# Side-chain substitutions in a minibinder against a streptococcal enzyme IIA

A phenylalanine projected from a helix near the N-terminus of the target, a putative PTS cellobiose-specific enzyme IIA from Streptococcus, and offered its ring to a helical minibinder of 91 residues.

Target sequence: MNDIQMASFKIISAVGTAKSYYIEAIRFSENGEFEKAQENMEKGKESYKEGHEVHFKLIQEEAGGGNQDVTVLLVHAEDQLMSTETIQLLAEKMINANKRLYKLENK

Starting binder sequence: SSPAEEEKEEKELKKKLEETVDALIKRYEEEVKGEPLSPEEKEMFKKVVRGLLEFHLARARKLHPKASIKEQLEEAAAEAFEEFVETMAAQ

Predicted structure:
């Protein structure tokens, strides 16, 4: 397994875990469990950071004088990073919306 | 249910998840690769499968909240395996 493949698998694994946490955070917020929702958001951000750091190191190595071939696996890893960022943003917005709904329903 | 019962249920689910990861890796070795993975490959690919399984389980629980945890996990395992095979084909 070469370095590009290893990095790509690490990114995919880390962001898969992050996406799971973000989905669970939304689910907790729908049930009014906002402390658990926040805990899951923080765990998701931690897992995402791990994947992002692996990707950032690849970019630094290319800028340092390498001409790296683009692989289908690396492209997939990069699309997973982007989708995870989108899910994170939407999860935060959904949780905030659910907090407002919870307050209105419990007036 | 009590906090102690919730903790026990969470531990049981995590154990079942790891058993499922192991089963999916074995299935990949037997049905797709046709030979055992190296220790390095197996360690890395278990992490990939675990991430996929976790995501698909979270998705199944949200989309099918009234289904049993067994049904949710079976669906998640099928989806995770399909995606894992596709991921391996991209390498």
């Amino acid at each position: 397994m070469n370095d590009i493949q290893m990095a790509s698998f690490k990114i995919i694994s880390a962001v898969g875990t992050a996406k799971s946490y973000y989905i669970e955070a939304i689910r907790f917020s729908e049930n009014g469990e906002f402390e658990k929702a926040q805990e899951n958001m923080e765990k998701g951000k931690e897992s995402y950071k791990e994947g992002h750091e692996v990707h950032f190191k690849l970019i630094q190595e290319e800028a340092g004088g390498g001409n790296q071939d683009v692989t289908v696996l690396l492209v997939h890893a990069e699309d997973q990073l982007m989708s995870t960022e989108t899910i994170q943003l939407l999860a935060e917005k959904m949780i905030n919306a659910n907090k407002r709904l919870y307050k209105l329903e419990n007036k | 249910s009590s906090p102690a019962e919730e903790e026990k249920e969470e531990k049981e689910l995590k154990k079942k998840l790891e058993e499922t990861v192991d089963a999916l890796i074995k299935r990949y070795e037997e049905e797709v690769k046709g030979e055992p993975l190296s220790p390095e490959e197996k360690e890395m690919f278990k992490k990939v499968v675990r991430g996929l399984l976790e995501f698909h389980l979270a998705r199944a629980r949200k989309l099918h909240p009234k289904a049993s945890i067994k049904e949710q996990l079976e669906e998640a395992a099928a989806e995770a395996f399909e995606e894992f095979v596709e991921t391996m084909a991209a390498q």

That ring, target Phe9, touched binder Met44, Phe45 and Val48 from helix 2, Met88 from helix 3 and the terminal Gln91. Helix 2 continued along the target past Ser13, Lys19 and Ile23 to Glu30, while the end of helix 3 lay against target Val72 and Leu73. All structures and outcomes here were computed, and none was confirmed by experiment.

Each design was made from the best one so far, called the working design, and compared with it.

## M44L

The substitution M44L, in helix 2, was predicted to be harmless but no help. Methionine had rested on target Met6, Phe9 and Lys10, whereas leucine rested on Met1, Met6 and Phe9. Either hydrophobic side chain apparently suited this largely nonpolar patch. The starting sequence remained the working design.

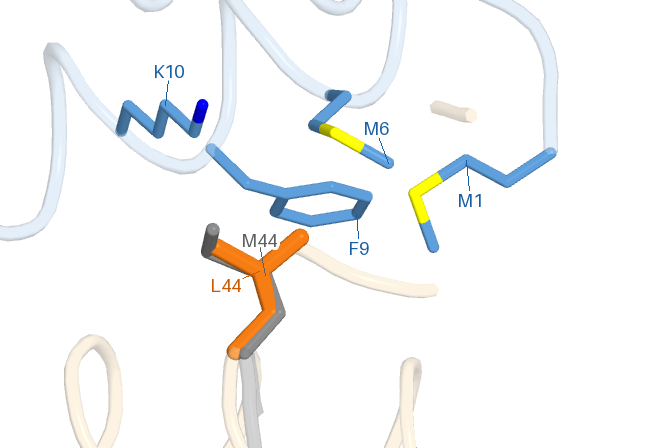
M44L beside target Met1, Met6, Phe9 and Lys10, with the old side chain in gray, the new one in orange and target residues in blue. Each close-up shows one of several predicted models, with close polar atoms joined by dashes; some don't hold up in repeat predictions, and the text doesn't count them.

## E54N/T87Y/M88Y

With E54N/T87Y/M88Y, the modelled interface deteriorated sharply, and the design was set aside. Binder Glu54 had made a hydrogen bond to target Thr17 and a backbone hydrogen bond with Ser20. In helix 3, Met88 had leaned on target Phe9, and Thr87 had grazed Phe9, Ile12, Leu73 and His76. The variant could not be placed reliably, so lost hydrogen bonding and crowding by the tyrosines were only possible explanations.

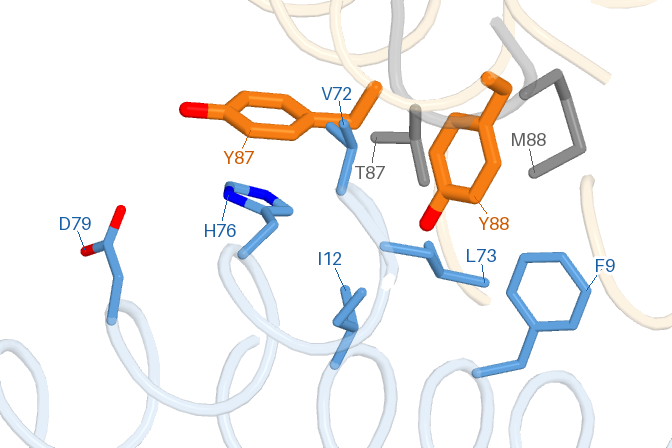
T87Y and M88Y near target Phe9, Ile12, Val72, Leu73, His76 and Asp79.

## A90L

A90L, at the end of helix 3, was predicted to strengthen binding greatly. Alanine had touched target Val72 and Leu73, and leucine kept those contacts while extending to His76. The larger side chain probably buried nonpolar surface that a methyl group had left exposed. Elsewhere, binder Arg61 came to rest against target Arg27. This became the working design.

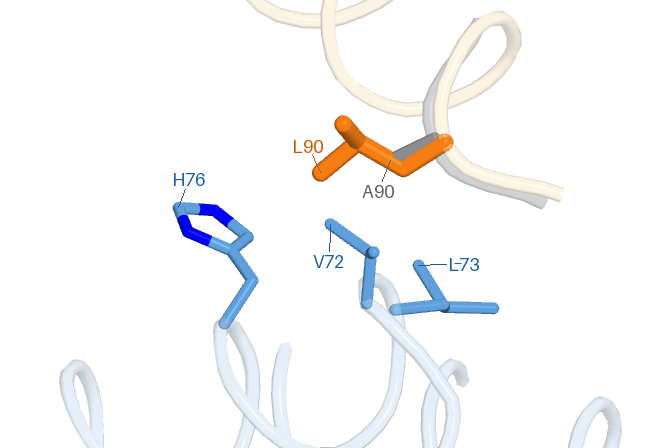
A90L beside target Val72, Leu73 and His76.

## F45E/F55M/L90A

A large loss of affinity was expected from F45E/F55M/L90A, which was not kept. In helix 2, Phe45 had contacted target Met1 and Phe9, and Phe55 had lain along target Lys19. No dependable pose emerged for the variant. Giving up Leu90 probably contributed, as might placing a carboxylate beside the nonpolar Met1 and Phe9, but the effects could not be separated.

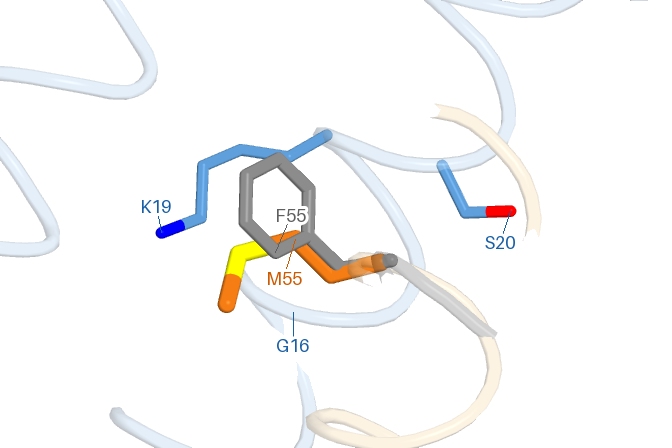
F55M, laid onto the earlier design's pose, near target Gly16, Lys19 and Ser20.

## M44L/K47D/F55E

The modelled interface improved with M44L/K47D/F55E, and all three helix 2 substitutions entered the working design. Glu55 lay against target Lys19 as phenylalanine had, but added a salt bridge to it. Asp47 retained the backbone hydrogen bond with target Ser13, and Leu44 kept target Met1, Met6 and Phe9 while releasing Lys10. Binder Arg59 also gained contact with target Ile23. The new charge pair was a plausible contributor, although this design alone could not apportion the gain.

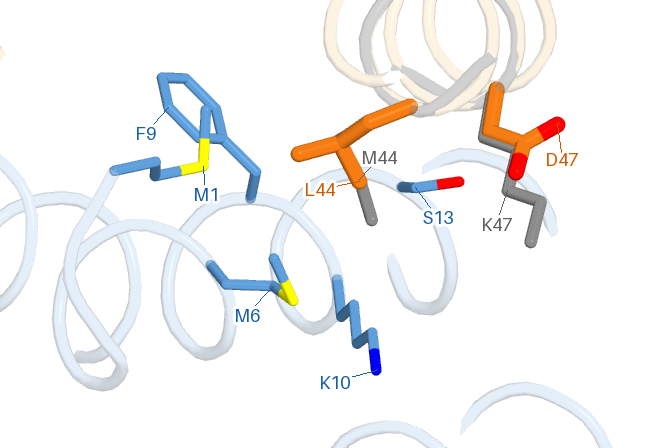
M44L and K47D with target Met1, Met6, Phe9, Lys10 and Ser13.

## L90D

L90D was predicted to be very harmful. Leucine had covered target Val72, Leu73 and His76, and with aspartate the binder's placement became uncertain. A short, charged side chain is costly to remove from water and would likely gain little on this mostly hydrophobic patch. Leu90 stayed.

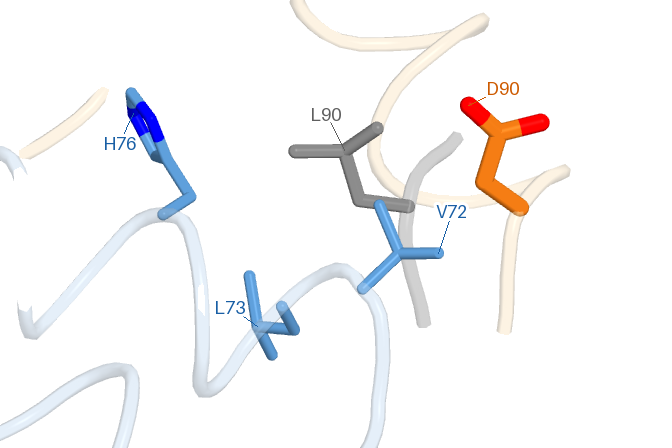
L90D next to target Val72, Leu73 and His76.

## D47K

The reversal D47K was predicted to weaken binding, so Asp47 was retained. Both residues made the same backbone hydrogen bond with target Ser13, and the contacts therefore did not explain the difference. Longer-range electrostatics, perhaps involving target Lys10, may have favored the acid. The comparison did suggest that K47D had contributed to the earlier combined gain.

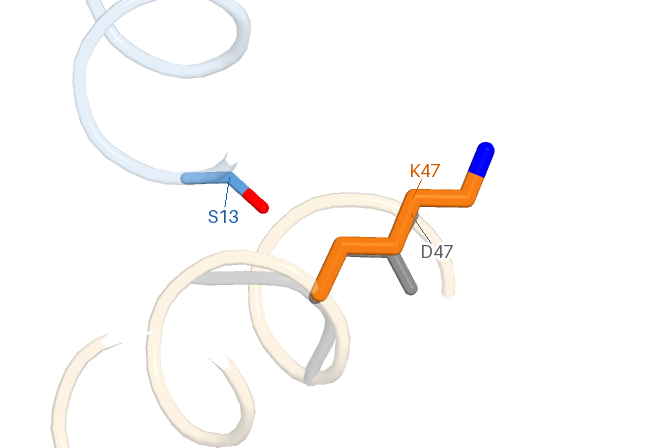
D47K beside target Ser13.

## Q91H

Under Q91H, the modelled interface deteriorated severely. Glutamine, the binder's last residue, had sat just beyond helix 3 against target Phe9. The histidine variant gave no trustworthy arrangement from which to read new contacts. Its rigid ring may have fitted poorly where a flexible amide had been accommodated, and the working design kept Gln91.

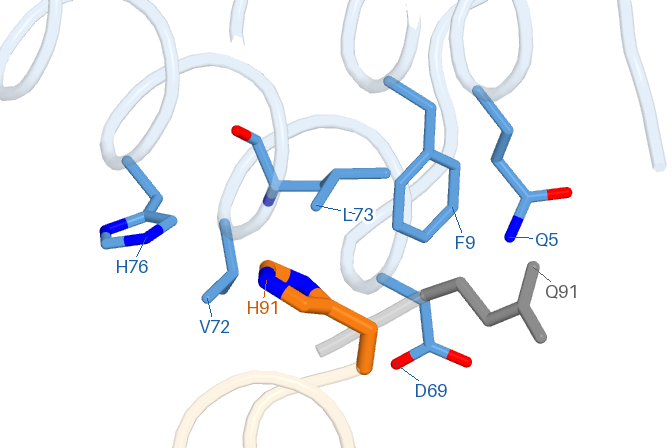
Q91H among target Gln5, Phe9, Asp69, Val72, Leu73 and His76.

## M88V

M88V left the expected affinity essentially unchanged and was not carried forward. Methionine had packed against target Phe9, which the shorter valine only brushed. Close packing from this helix 3 position thus seemed dispensable, perhaps because other binder residues also covered the ring.

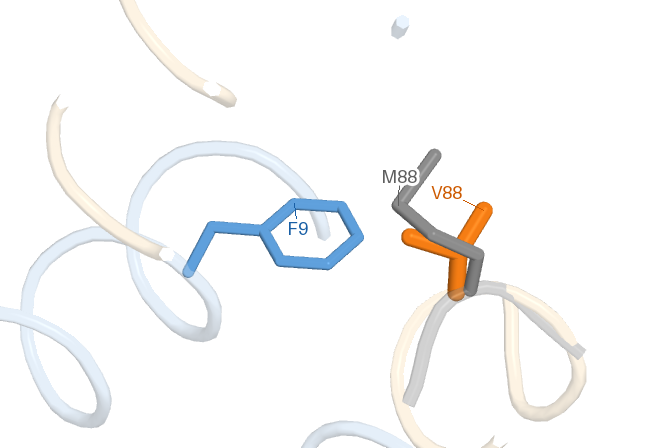
M88V beside target Phe9.

## R61W/K62E/L90W

The combination R61W/K62E/L90W was expected to reduce affinity greatly and was discarded. In helix 2, Trp61 touched target Glu24 and Arg27, removing arginine's like-charge approach to Arg27 but also its salt bridge with Glu24. Lys62 had packed against target Ile23 and Ile26 and paired with Glu30, whereas Glu62 lost these contacts and brought a negative charge near that acid.

Trp90 reached target Val72 and His76 but no longer Leu73, and binder Arg59 left target Ile23. Charge repulsion and poorer packing could both have mattered, with no single substitution shown to be responsible.

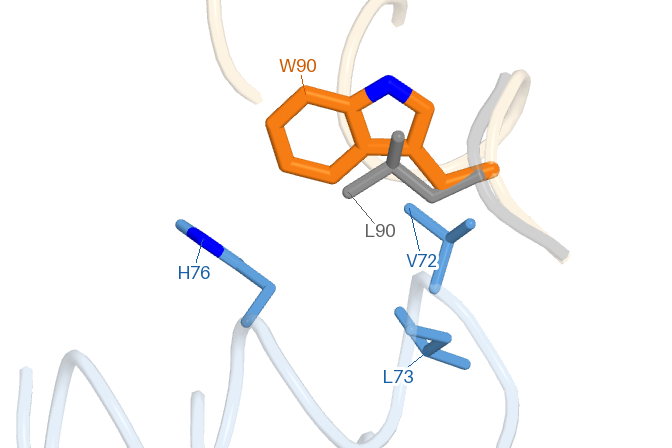
L90W with target Val72, Leu73 and His76.

## E55D/R61F/T87N

Much weaker binding was predicted for E55D/R61F/T87N, and the working design stood. Binder Glu55 and Arg61 had formed salt bridges with target Lys19 and Glu24, respectively, while Thr87 had contacted target Phe9. The new complex was too uncertain to interpret. Phenylalanine could not replace a charge pair, and aspartate might have been too short to maintain one, but neither effect was isolated.

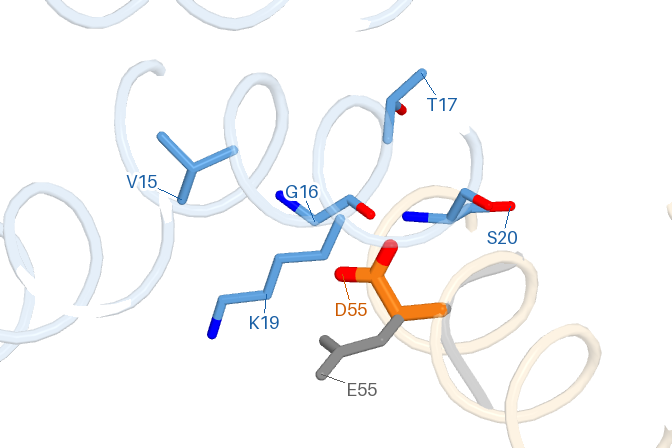
E55D, superimposed on the earlier design's pose, near target Val15, Gly16, Thr17, Lys19 and Ser20.

## E55Y

On its own, E55Y was predicted to be harmful and was not adopted. Tyrosine still lay against target Lys19 but could not form the salt bridge, and binder Arg59 lost its contact with target Ile23. An aromatic ring along the lysine's hydrocarbon stem seemed a poor exchange for an opposite charge.

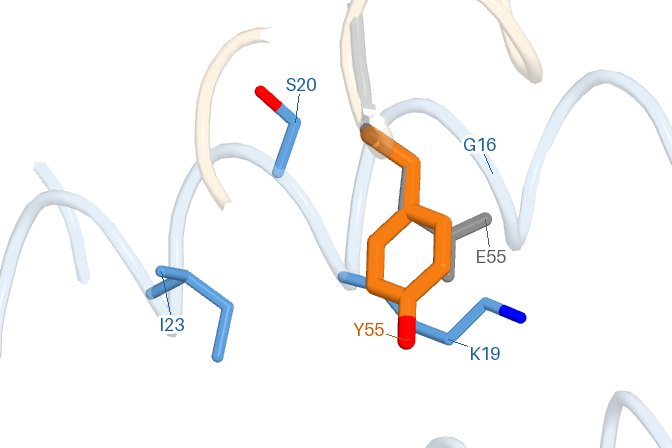
E55Y near target Gly16, Lys19, Ser20 and Ile23.

## E55N

E55N was expected to reduce affinity, so Glu55 again remained. Asparagine preserved contact with target Lys19 without pairing with its charge. Since a large aromatic residue and a small polar one both fell short, the missing salt bridge was the simplest shared explanation.

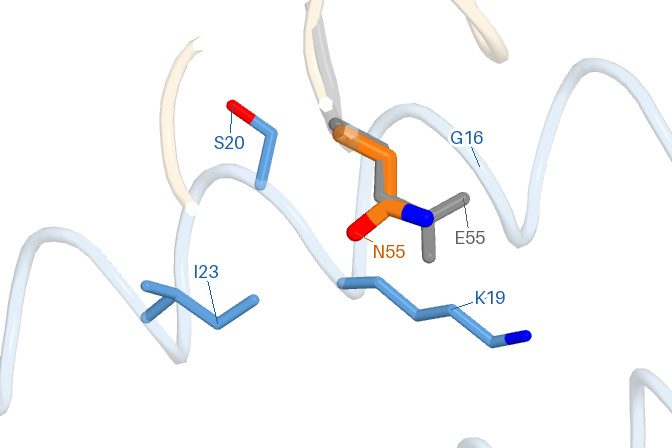
E55N with target Gly16, Lys19, Ser20 and Ile23.

## D47Y/K62I/Q91D

With D47Y/K62I/Q91D, the modelled interface deteriorated, and none of the three was kept. Tyr47 maintained the backbone hydrogen bond with target Ser13. Ile62 gave up lysine's salt bridge but touched target Ile23, Ile26, Arg27 and Glu30. Asp91 hydrogen-bonded to target Gln5 in place of glutamine's contact with Phe9, and binder Arg59 parted from target Ile23. Losing the acid at position 47 or the Phe9 contact may have been costly, and the effect of isoleucine itself remained unknown.

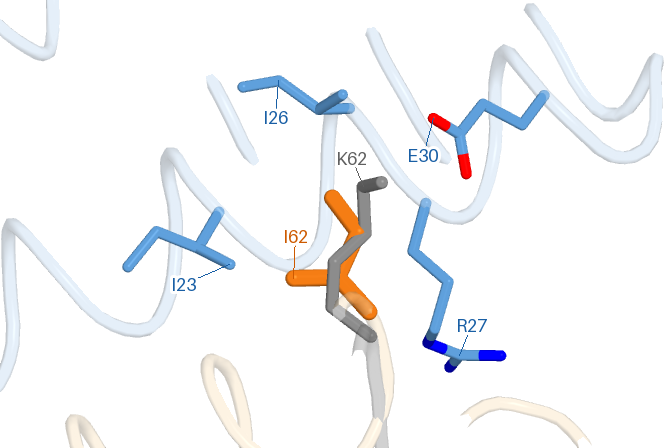
K62I beside target Ile23, Ile26, Arg27 and Glu30.

## K62L

The single substitution K62L was predicted to be helpful and joined the working design. Leucine surrendered the salt bridge with target Glu30, kept Ile23 and Ile26, and added contact with Arg27. A nonpolar side chain probably suited the isoleucines and the arginine's stem, and removing a positive charge near Arg27 may also have helped. The worth of a salt bridge thus appeared to depend on its surroundings.

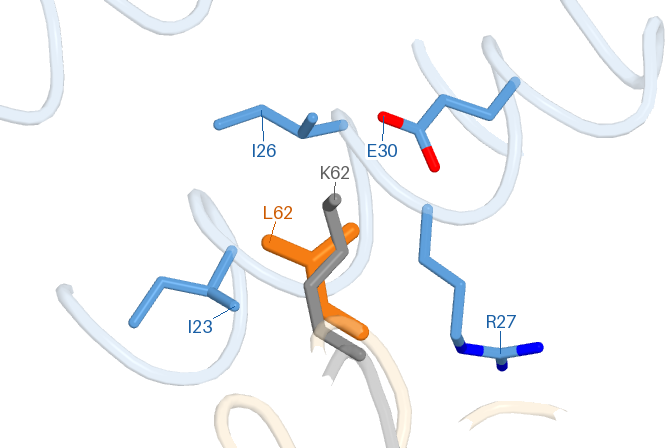
K62L next to target Ile23, Ile26, Arg27 and Glu30.

## F45L/G51E/E55Q

F45L/G51E/E55Q was predicted to weaken binding greatly and was rejected. Leu45 kept target Phe9 but lost Met1. Gly51, in helix 2, had only skimmed target Ser13, Gly16 and Thr17, whereas Glu51 pressed against them and hydrogen-bonded to Thr17. Gln55 touched target Lys19 without a salt bridge and gained a backbone hydrogen bond with Ser20.

Meanwhile, binder Asp47 lost its hydrogen bond with target Ser13, and binder Glu54 lost those with Thr17 and Ser20. A side chain at position 51 may have wedged the closely apposed helices apart, although the accompanying substitutions could share the blame.

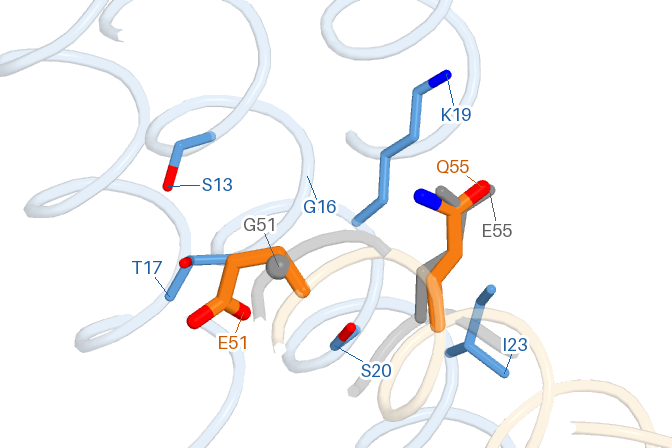
E55Q and G51E near target Ser13, Gly16, Thr17, Lys19, Ser20 and Ile23.

## M44L/K47D/F55E/K62L/A90L

The best design overall was the working design reached with K62L. It carried M44L/K47D/F55E/K62L/A90L and was predicted to bind far more strongly than the start.

Final binder sequence: SSPAEEEKEEKELKKKLEETVDALIKRYEEEVKGEPLSPEEKELFKDVVRGLLEEHLARARLLHPKASIKEQLEEAAAEAFEEFVETMALQ

Its interface was modelled with confidence and also included a salt bridge from Glu6, in binder helix 1, to target Lys36.

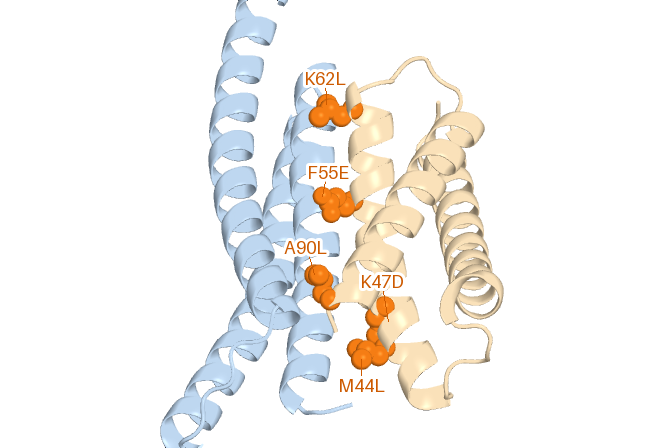
The whole final complex, with the target in pale blue, the binder in pale orange and side chains that differ from the start as orange spheres.

## What the predictions favored

The clearest preference was for leucine at binder position 90, against target Val72, Leu73 and His76, where alanine and aspartate fared far worse. Leucine was also favored over lysine at position 62, beside target Ile23, Ile26 and Arg27. Acids were preferred earlier in helix 2: glutamate at position 55, paired with target Lys19, and aspartate over lysine at position 47, near target Ser13.

Around target Phe9, the best design placed hydrophobic residues at binder positions 44, 45, 48 and 88, together with Gln91. Position 44 accepted methionine or leucine, and position 88 methionine or valine. Binder Phe45, Gly51, Glu54, Arg61 and Thr87 were changed only in combinations, all strongly unfavorable, so keeping them was prudent although their individual importance was unproven.

The predictions argued against a very small or acidic residue at binder position 90, histidine at 91, a neutral residue at 55 and lysine at 47. More tentatively, they disfavored an acid at 62, facing target Glu30, and added bulk at 51, where the helices ran close together.